Binder variants at a phenylalanine- and arginine-lined site on a BrnT family toxin

A single phenylalanine ring, close to the C-terminal end of the chain, is the only one of its kind in the site examined here, and it sets the character of its surroundings. The target is a BrnT family toxin from Pseudomonadota; such toxins are ribonucleases held in check by a partner antitoxin. The binder is a nanobody, a single antibody domain whose three variable loops (CDR1 to CDR3) usually make most of the contact.

Target sequence: MEFEWDPAKDEANRRKHGLSFFQAIRAFYGRPLTLPGREHNGELRSLTIGRIETLLVVSVVHTDRAGRTRLISARPASRRERELFHGFEAREN

Starting binder sequence: QVQLVESVGGLVQPGDSLRLSCAASGPGFDNYVMAWFRQVPGKEREFVSHIFKNGITKYADSVEGRFTISRDSAKRTVYLQMNTLAPEDTAAYYCAALLLDLDDNDYGLEIASWGQGTLVTVSS

The two are predicted to dock like this:
């Protein structure tokens, strides 16, 4: 899987959420939970919830750009998003 | 585009139980949040319950503890078990398929498809 992002959005995301897009790519490893979103202006966005460290689950909004995964935003998962992710992990036993 | 068909509802007595089902056809069932809504004539449709593909649920306060939503991916079907029915539960019940509507830092749930609706009447 290949990743890309706008460097200006990455910098803004680091200031706002304390998380760089480079750190967030780990959320796509292992068994992430990905939920598709609806299309806006020809762009289909998805939400990926994944673990990047033992105690850190993150939420990433992304889209496909010519076969590359473009990161749009990344933040620590909300309580609701963590509940979704942990329920997903538990279903597979 | 997913298509949704609800089971036949019914006329029941207060305190009875009724189980609704909603069969989905078309692509993408596993990616939708499946939901039930209901509408009393003259009022807006109101949320009843939804269920994510991982089995996590949410209920409206008015039905929590009495209603149970579930889904079966193999049958592409979502269910609503309605226990301890009361006259105020009388409504047209609609199955719905929802998708995430994503912004940069927030998301919502948007209706992608509705079923035709099925009437449940609890006598008073």
């Amino acid at each position: 899987m290949e990743f890309e992002w706008d460097p200006a959005k990455d910098e803004a995301n680091r200031r706002k959420h304390g998380l760089s897009f480079f750190q967030a790519i780990r959320a796509f490893y292992g068994r992430p939970l990905t939920l598709p979103g609806r299309e806006h202006n020809g762009e289909l966005r998805s939400l990926t919830i994944g673990r990047i460290e033992t105690l850190l689950v993150v939420s990433v909004v992304h889209t496909d750009r010519a076969g590359r995964t473009r990161l749009i935003s990344a933040r620590p998962a909300s309580r609701r998003e963590r509940e979704l992710f942990h329920g997903f992990e538990a279903r597979e036993n | 585009q997913v298509q949704l068909v609800e089971s036949v509802g019914g006329l029941v007595q207060p305190g009875d139980s009724l189980r609704l089902s909603c069969a989905a056809s078309g692509p993408g069932f596993d990616n939708y949040v499946m939901a039930w809504f209901r509408q009393v004539p003259g009022k807006e449709r109101e949320f009843v319950s939804h269920i994510f593909k991982n089995g996590i649920t949410k209920y409206a306060d008015s039905v929590e503890g009495r209603f149970t939503i579930s889904r079966d991916s193999a049958k592409r079907t979502v269910y609503l078990q309605m226990n301890t029915l009361a006259p105020e539960d009388t409504a047209a019940y609609y199955c719905a398929a929802l998708l995430l509507d994503l912004d940069d830092n927030d998301y919502g749930l948007e209706i992608a498809s509705w079923g035709q609706g099925t009437l449940v009447t609890v006598s008073s």

Residues are numbered sequentially along each chain as shown, not by an antibody scheme. On the target, the ring is Phe88, on a helix that also presents Arg80, Glu81 and Leu84. Beside the helix, strands offer the greasy side chains of Leu33, Leu35, Leu47 and Val61, and arginines are scattered throughout: Arg38, Arg45, Arg75, Arg80 and Arg91. The site therefore combines oily patches with a strong positive charge. All structures and binding outcomes described here are computed, and none should be taken as a laboratory result. The starting binder has no reliable predicted placement on the target, so its contacts are unknown. Each variant is compared with the working design, meaning the best design up to that point.

The first variant carries p.Ile56Pro, in CDR2. Isoleucine is a branched, greasy residue; proline is also nonpolar, but its ring stiffens the backbone. What Ile56 touches in the starting binder cannot be said. Assuming the binder acquires p.Ile56Pro, the complex is predicted to be about as stable as before, and the working design stays as it is. The placement of Pro56 is equally unclear, so no contact explains the result.

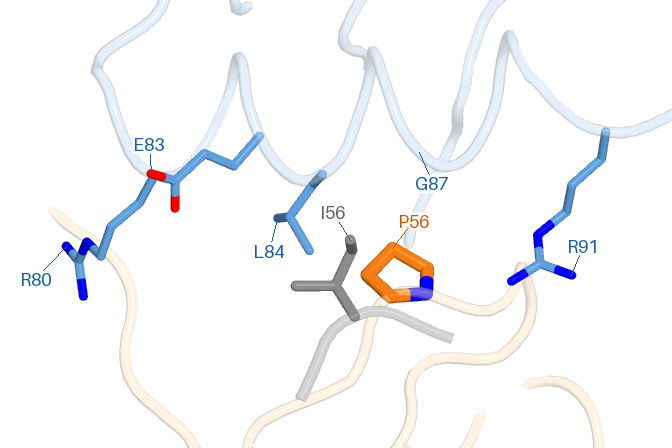
Close-up of p.Ile56Pro, with the old side chain in gray, the new one in orange and target residues including Arg80, Leu84 and Arg91 in blue. Throughout, dashed lines are the polar contacts of just the one model drawn; the text follows the consensus of the predictions, so the two can differ.

The next variant, p.Asp101Glu/p.Leu102Gln, changes two neighbours in CDR3. The first mutation lengthens an acidic side chain by one carbon; the second replaces a greasy side chain with a polar amide. The old contacts are again unknown. What the pair does, basically, is reduce the predicted binding, and it is not carried forward. Without a trustworthy pose, the loss cannot be divided between the two mutations.

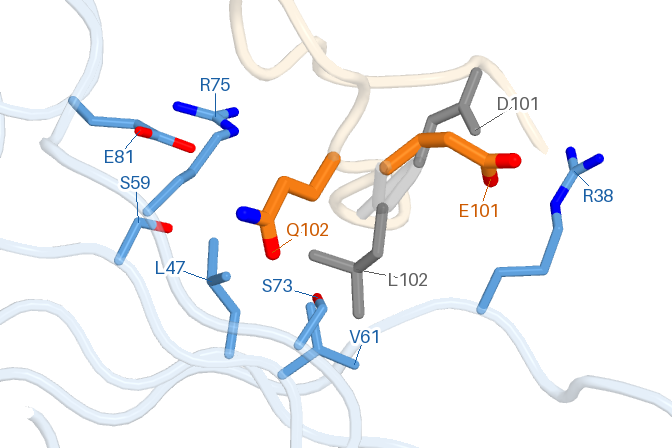
Close-up of p.Asp101Glu/p.Leu102Gln, the old binder laid onto the new pose, with target residues including Arg38, Leu47 and Arg75.

In p.Asn54Pro, a CDR2 asparagine, whose side chain ends in a hydrogen-bonding amide, gives way to proline, which has no such group. The role of Asn54 is not visible in the starting binder. Computationally, the binder carrying p.Asn54Pro is comparable to the working design, which is kept. Pro54 has no dependable placement either, and the contacts offer no explanation.

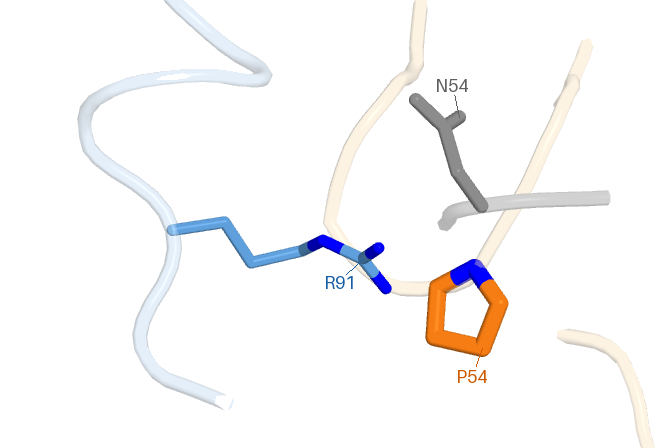
Close-up of p.Asn54Pro, the old binder laid onto the new pose, with target residue Arg91.

The variant p.Gly55Asp/p.Leu102Ser joins a CDR2 mutation to a CDR3 one. Gly55, which has no side chain, acquires an acidic one, while Leu102 shrinks to a small polar serine. Neither original residue has a known partner. The variant behaves as a compromised binder in the predictions, and the working design is unchanged. The new residues are no better placed than the old, so the cause stays open.

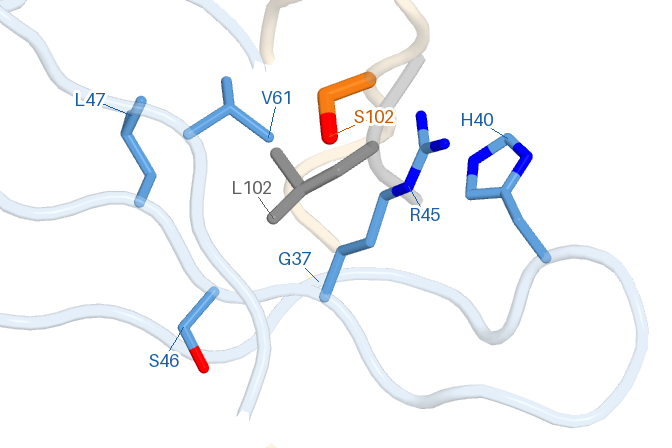
Close-up of p.Leu102Ser, with target residues including Arg45, Leu47 and Val61.

With p.Asn54Gln, CDR2 keeps the same amide but holds it on a side chain one carbon longer. Asn54 itself still has no known contacts. Model output for p.Asn54Gln shows greatly improved binding to the target, and this variant becomes the new working design. Gln54 now lies against target Leu33 and Phe88, its side chain hydrogen-bonds to the backbone of Thr34, and its own backbone hydrogen-bonds to Arg91. The extra length may be what lets one side chain satisfy both a greasy surface and a polar backbone.

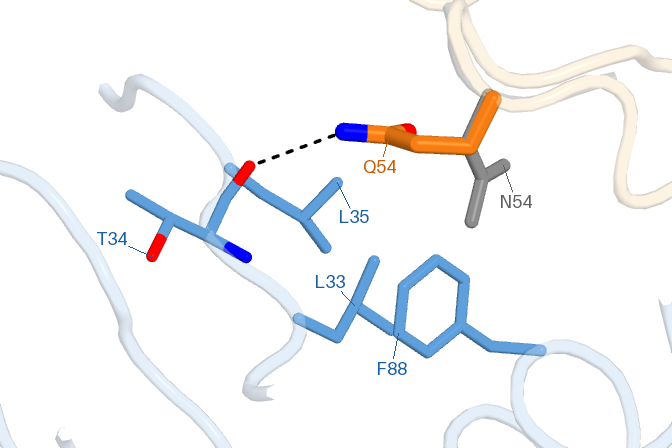
Close-up of p.Asn54Gln, the old binder laid onto the new pose, with target residues Leu33, Thr34, Leu35 and Phe88.

The working design now has contacts that can be read. In CDR3, Asp106 hydrogen-bonds to target Ser78 and pairs its negative charge with Arg80, though it also sits near the like-charged Glu81. The mutation p.Asp106Gly removes this side chain altogether. Due to p.Asp106Gly, the interaction is predicted to be essentially undisturbed, and the working design stays. Gly106 makes only marginal contact with Arg75 and Glu81. Relief from the repulsion by Glu81 may offset the lost bonds.

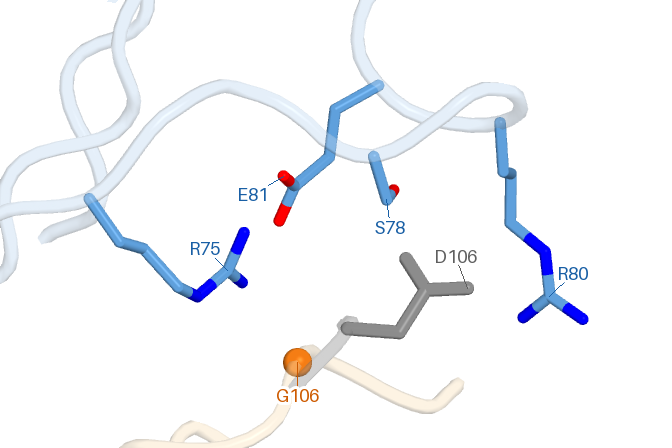
Close-up of p.Asp106Gly, with target residues Arg75, Ser78, Arg80 and Glu81.

Leu100, also in CDR3, rests on target Leu35 and Leu47, and its backbone hydrogen-bonds to that of Arg38. The mutation p.Leu100Ile preserves the size and greasiness of the side chain but moves its branch closer to the backbone. Assuming the binder acquires p.Leu100Ile, the complex is predicted to be more stable, and the variant becomes the working design. Ile100 keeps Leu35 and the backbone bond but no longer reaches Leu47, while the neighbouring binder residue Asp101 forms a salt bridge with Arg38. That added charge pairing is a possible source of the gain.

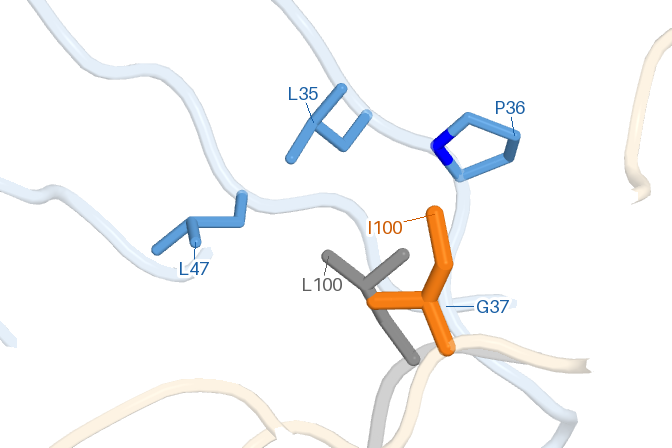
Close-up of p.Leu100Ile, with target residues Leu35, Pro36, Gly37 and Leu47.

At Asp104 in CDR3, the side chain forms a salt bridge with target Lys16 and the backbone hydrogen-bonds to Arg75. In p.Asp104Asn the shape is nearly the same, but the negative charge is gone. What p.Asp104Asn does, basically, is reduce the predicted binding, so it is set aside. Asn104 only grazes Arg75, and the bridge to Lys16 is absent. Losing a negative charge on such a positive surface probably contributes.

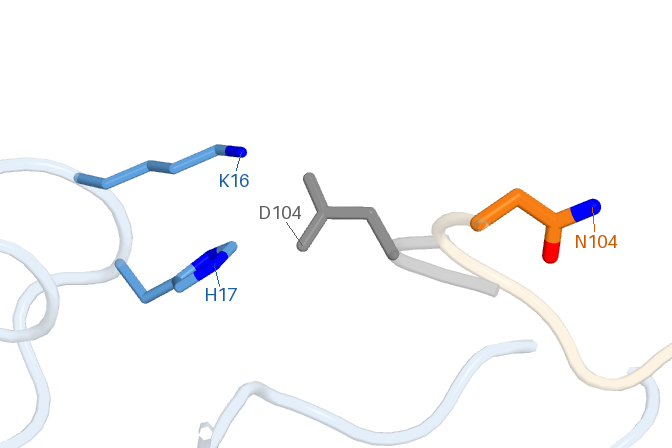
Close-up of p.Asp104Asn, with target residues Lys16 and His17.

The variant p.Gly55Arg/p.Tyr107Arg places a long, positive side chain at one position in CDR2 and another in CDR3. In the working design, the backbone of Gly55 hydrogen-bonds to target Arg91. Tyr107 lies against Arg80, Glu81 and Leu84, with backbone hydrogen bonds to the first two. Computationally, the binder carrying both mutations compares very unfavorably with the working design, which is retained. No reliable placement remains for either arginine. Adding positive charge beside target arginines is a likely handicap, but the two mutations cannot be judged separately.

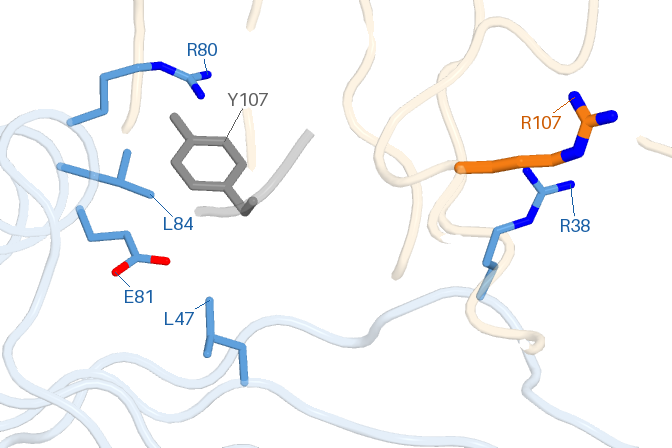
Close-up of p.Tyr107Arg, the variant laid onto the earlier design's pose, with target residues including Arg80, Glu81 and Leu84.

In p.Gly55Phe/p.Glu110Asp, Gly55, with its backbone bond to target Arg91, gains a large aromatic ring. Glu110, a CDR3 residue in a salt bridge with target Arg38, keeps its charge but loses one carbon of reach. The variant behaves as a severely compromised binder in the predictions, and the working design is unchanged. Neither new residue can be placed with confidence. A bulky ring where there was no side chain may well be disruptive, though the shortened acid could share the blame.

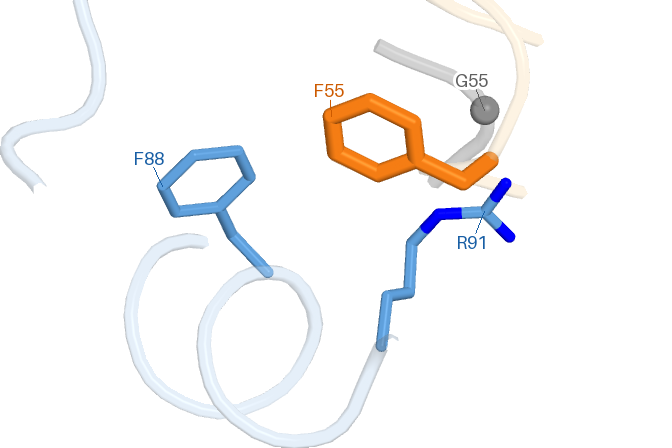
Close-up of p.Gly55Phe, the variant laid onto the earlier design's pose, with target residues Phe88 and Arg91.

The variant p.Leu102His/p.Tyr107Trp affects two CDR3 contacts. Leu102 nestles against target Gly37, Arg45, Ser46 and Leu47; histidine would bring a polar ring there. Tyr107, against Arg80, Glu81 and Leu84, becomes the larger tryptophan. Model output for the pair shows severely impaired binding to the target, and it is not adopted. The pose is no longer dependable. Polarity at 102 may be part of the problem, but the effect of tryptophan cannot be isolated.

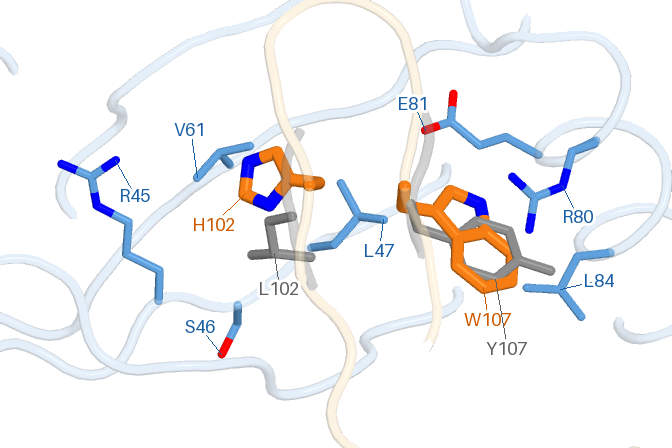
Close-up of p.Leu102His/p.Tyr107Trp, with target residues including Arg45, Leu47, Arg80 and Leu84.

Leu99 is a CDR3 residue that lies along the side chain of target Arg38. The mutation p.Leu99Ile exchanges it for a greasy residue of equal size, branched nearer the backbone. Due to p.Leu99Ile, the interaction is predicted to be undermined, and the working design stays. Ile99 still covers Arg38, but elsewhere in CDR3 the backbone hydrogen bond from Asn105 to target Arg75 disappears. Whether that lost bond accounts for the decline is uncertain.

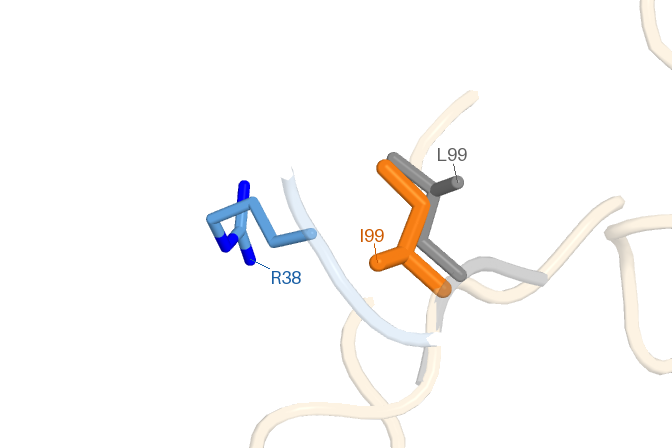
Close-up of p.Leu99Ile, with target residue Arg38.

In p.Leu102Asp, the leucine resting on target Gly37, Arg45, Ser46 and Leu47 is replaced, on its own, by a short acidic residue. Assuming the binder acquires p.Leu102Asp, the complex is predicted to be far less stable, and the mutation is dropped. Asp102 does form a salt bridge with Arg45 and touches Val61, and Ile100 now reaches Leu47. Against this, the backbone bonds from Asn105 to Arg75 and from Tyr107 to Arg80 are lost. It seems that one new charge pair does not repay the loss of a greasy side chain here.

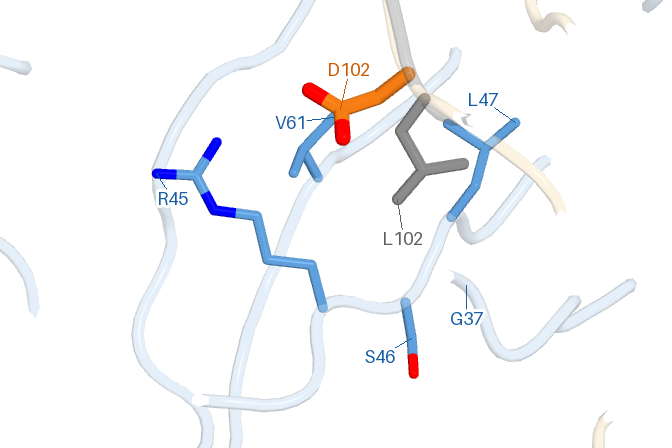
Close-up of p.Leu102Asp, with target residues Gly37, Arg45, Ser46, Leu47 and Val61.

The variant p.Leu99Gln/p.Leu102Ile revisits both positions together. Leu99, lying on target Arg38, becomes a polar amide, and Leu102, in its pocket of Gly37, Arg45, Ser46 and Leu47, becomes its branched isomer. What the pair does, basically, is boost the predicted binding, and it becomes the working design. Gln99 still lies on Arg38. Ile102 keeps Gly37, Ser46 and Leu47, exchanges Arg45 for Val61, and stays greasy, as the surface there appears to prefer. Ile100 also gains Pro36, whereas the salt bridge from Asp104 to Lys16 is lost. The share due to each mutation is unknown.

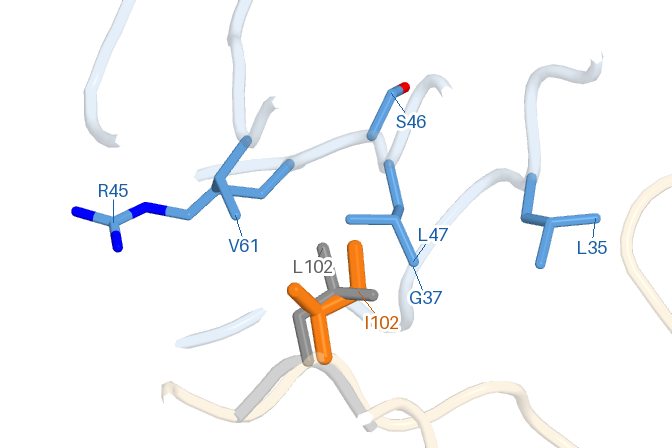
Close-up of p.Leu102Ile, with target residues including Leu35, Arg45, Leu47 and Val61.

In p.Phe52Tyr/p.Ile56Phe, both changes fall in CDR2. Phe52, which rests on target Leu35 and Leu84, acquires a hydroxyl group. Ile56, which fills the space between Leu33, Leu84 and Phe88, becomes a larger aromatic ring. Computationally, the binder carrying both compares very unfavorably with the working design, which is kept. Neither residue retains a reliable placement. A polar group or extra bulk could each disturb this oily patch, and the variant does not say which matters.

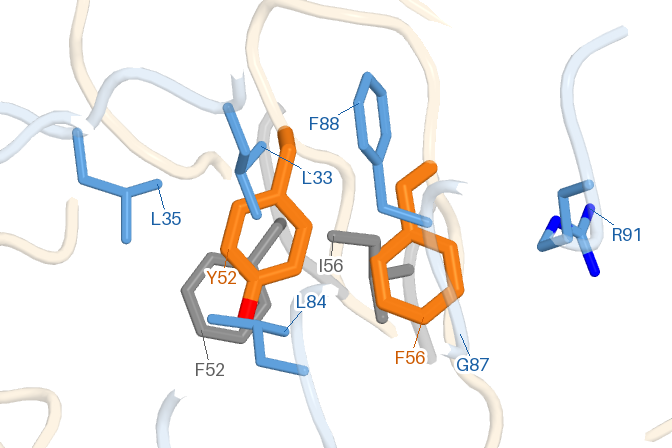
Close-up of p.Phe52Tyr/p.Ile56Phe, with target residues including Leu33, Leu35, Leu84 and Phe88.

The mutation p.Tyr107Phe removes only the hydroxyl group of the CDR3 tyrosine that lies on target Arg80, Glu81 and Leu84 and whose backbone bonds to Arg80. The variant behaves as a binder equivalent to the working design in the predictions, so nothing is carried forward. Phe107 keeps all these contacts and adds Leu47; Asp101 also settles against Arg38, while Asp106 no longer lies along Arg80. The hydroxyl had no evident hydrogen bond to the target, which may be why its loss costs so little.

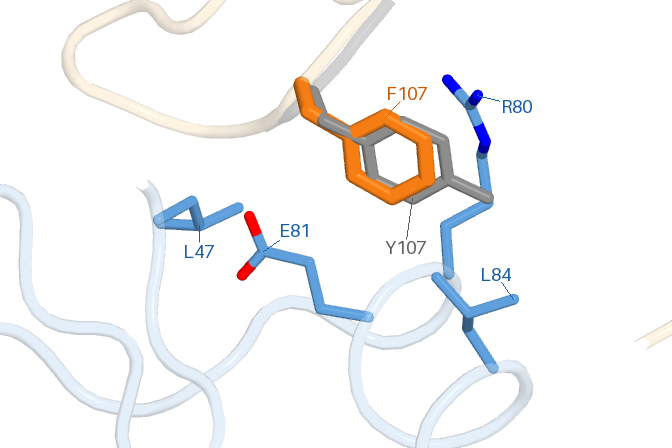
Close-up of p.Tyr107Phe, with target residues Leu47, Arg80, Glu81 and Leu84.

Ile100 rests on target Leu35 and Pro36, with its backbone bonded to that of Arg38. In p.Ile100Met, the compact branched side chain becomes a long, flexible one. Model output for p.Ile100Met shows impaired binding to the target, and the working design stays. Met100 keeps Leu35 and the backbone bond but loses Pro36, even as Asp104 regains its salt bridge with Lys16. The looser side chain may simply fit less well.

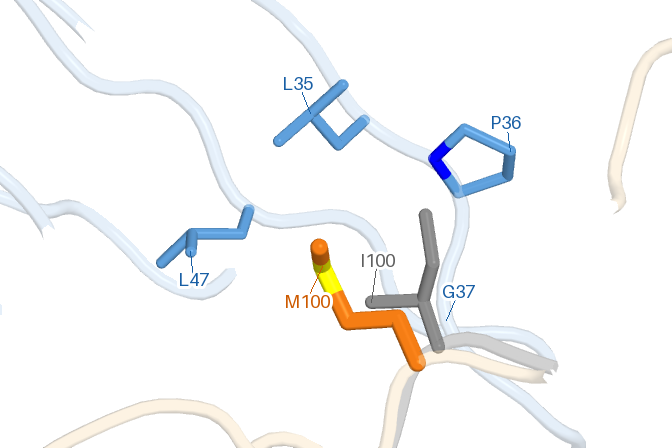
Close-up of p.Ile100Met, with target residues Leu35, Pro36, Gly37 and Leu47.

Gly108, in CDR3, makes only slight contact with target Arg80. The mutation p.Gly108Glu gives it a long acidic side chain. Due to p.Gly108Glu, the interaction is predicted to be neither reinforced nor undermined, and the working design is unchanged. Glu108 does form a salt bridge with Arg80, and Tyr107 gains contact with Leu47. Binder Asp106 already pairs with Arg80, so a second acid there may add little.

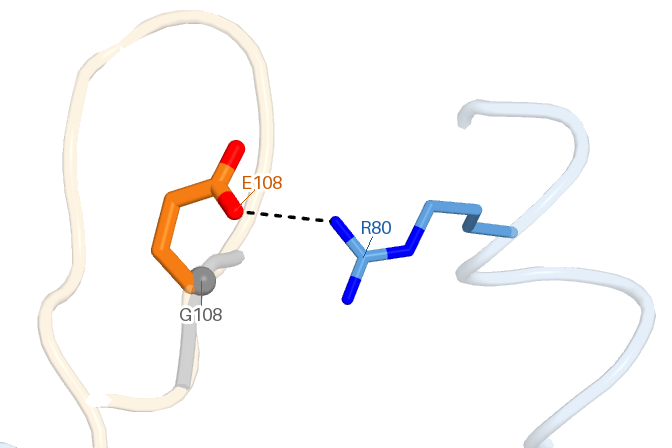
Close-up of p.Gly108Glu, with target residue Arg80.

The variant p.Gly55Ser/p.Asp101Ala gives Gly55, whose backbone bonds to target Arg91, a small polar side chain, and strips Asp101 of the charge it pairs with Arg38. Assuming the binder acquires both, the complex is predicted to be far less stable, and the working design stands. Neither residue keeps a dependable placement. Loss of the charge pair is a reasonable suspect, but serine at 55 cannot be cleared.

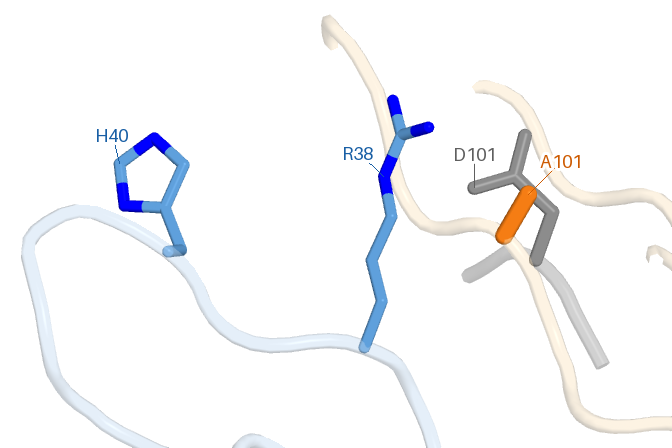
Close-up of p.Asp101Ala, with target residues Arg38 and His40.

The best design overall is therefore the starting binder carrying p.Asn54Gln/p.Leu99Gln/p.Leu100Ile/p.Leu102Ile. It is predicted to bind far better than the starting binder, with a confidently placed interface.

Final binder sequence: QVQLVESVGGLVQPGDSLRLSCAASGPGFDNYVMAWFRQVPGKEREFVSHIFKQGITKYADSVEGRFTISRDSAKRTVYLQMNTLAPEDTAAYYCAALQIDIDDNDYGLEIASWGQGTLVTVSS

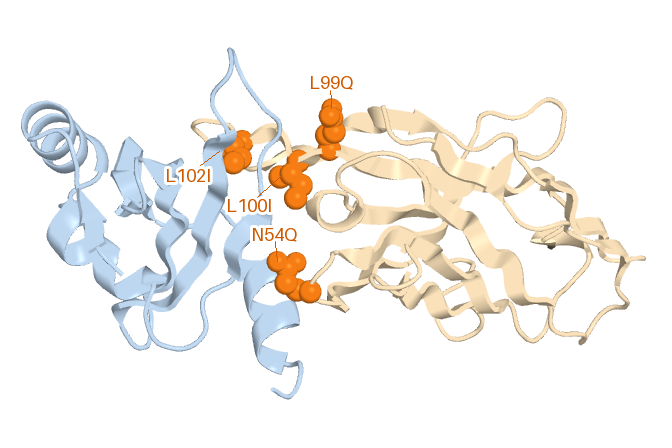
The whole final complex, with the target in pale blue, the binder in pale orange and the side chains that differ from the start as orange spheres.

Taken together, the predictions favor a binder that matches this target's mixture of oil and positive charge. In CDR2, position 54 calls for glutamine, long enough to reach target Leu33, Phe88 and the backbone of Thr34. Position 55 is best left as glycine: every replacement accompanies a predicted loss, though always alongside a second mutation. Phe52 and Ile56 supply greasy contact to Leu33, Leu35, Leu84 and Phe88, and changing both together is costly.

In CDR3, position 100 favors compact, branched isoleucine over leucine or methionine. Position 102 needs a greasy side chain, leucine or isoleucine; aspartate alone is strongly disfavored, and the other polar replacements fare poorly in pairs. Acids at 101 and 110 face Arg38 and are worth keeping, although the evidence comes only from paired mutations. Asp104 also merits its charge, yet its bridge to Lys16 is not decisive, since the best design lacks it. Position 107 accepts tyrosine or phenylalanine, whereas arginine and tryptophan appear only in failing pairs. At 99, isoleucine is disfavored and glutamine is acceptable beside Ile102.

Positions 106 and 108 tolerate change, a reminder that an added or lost salt bridge need not alter predicted binding. What to avoid, then, is polarity in the oily pocket, side chains at 55, and, more tentatively, extra positive charge facing the target's arginines.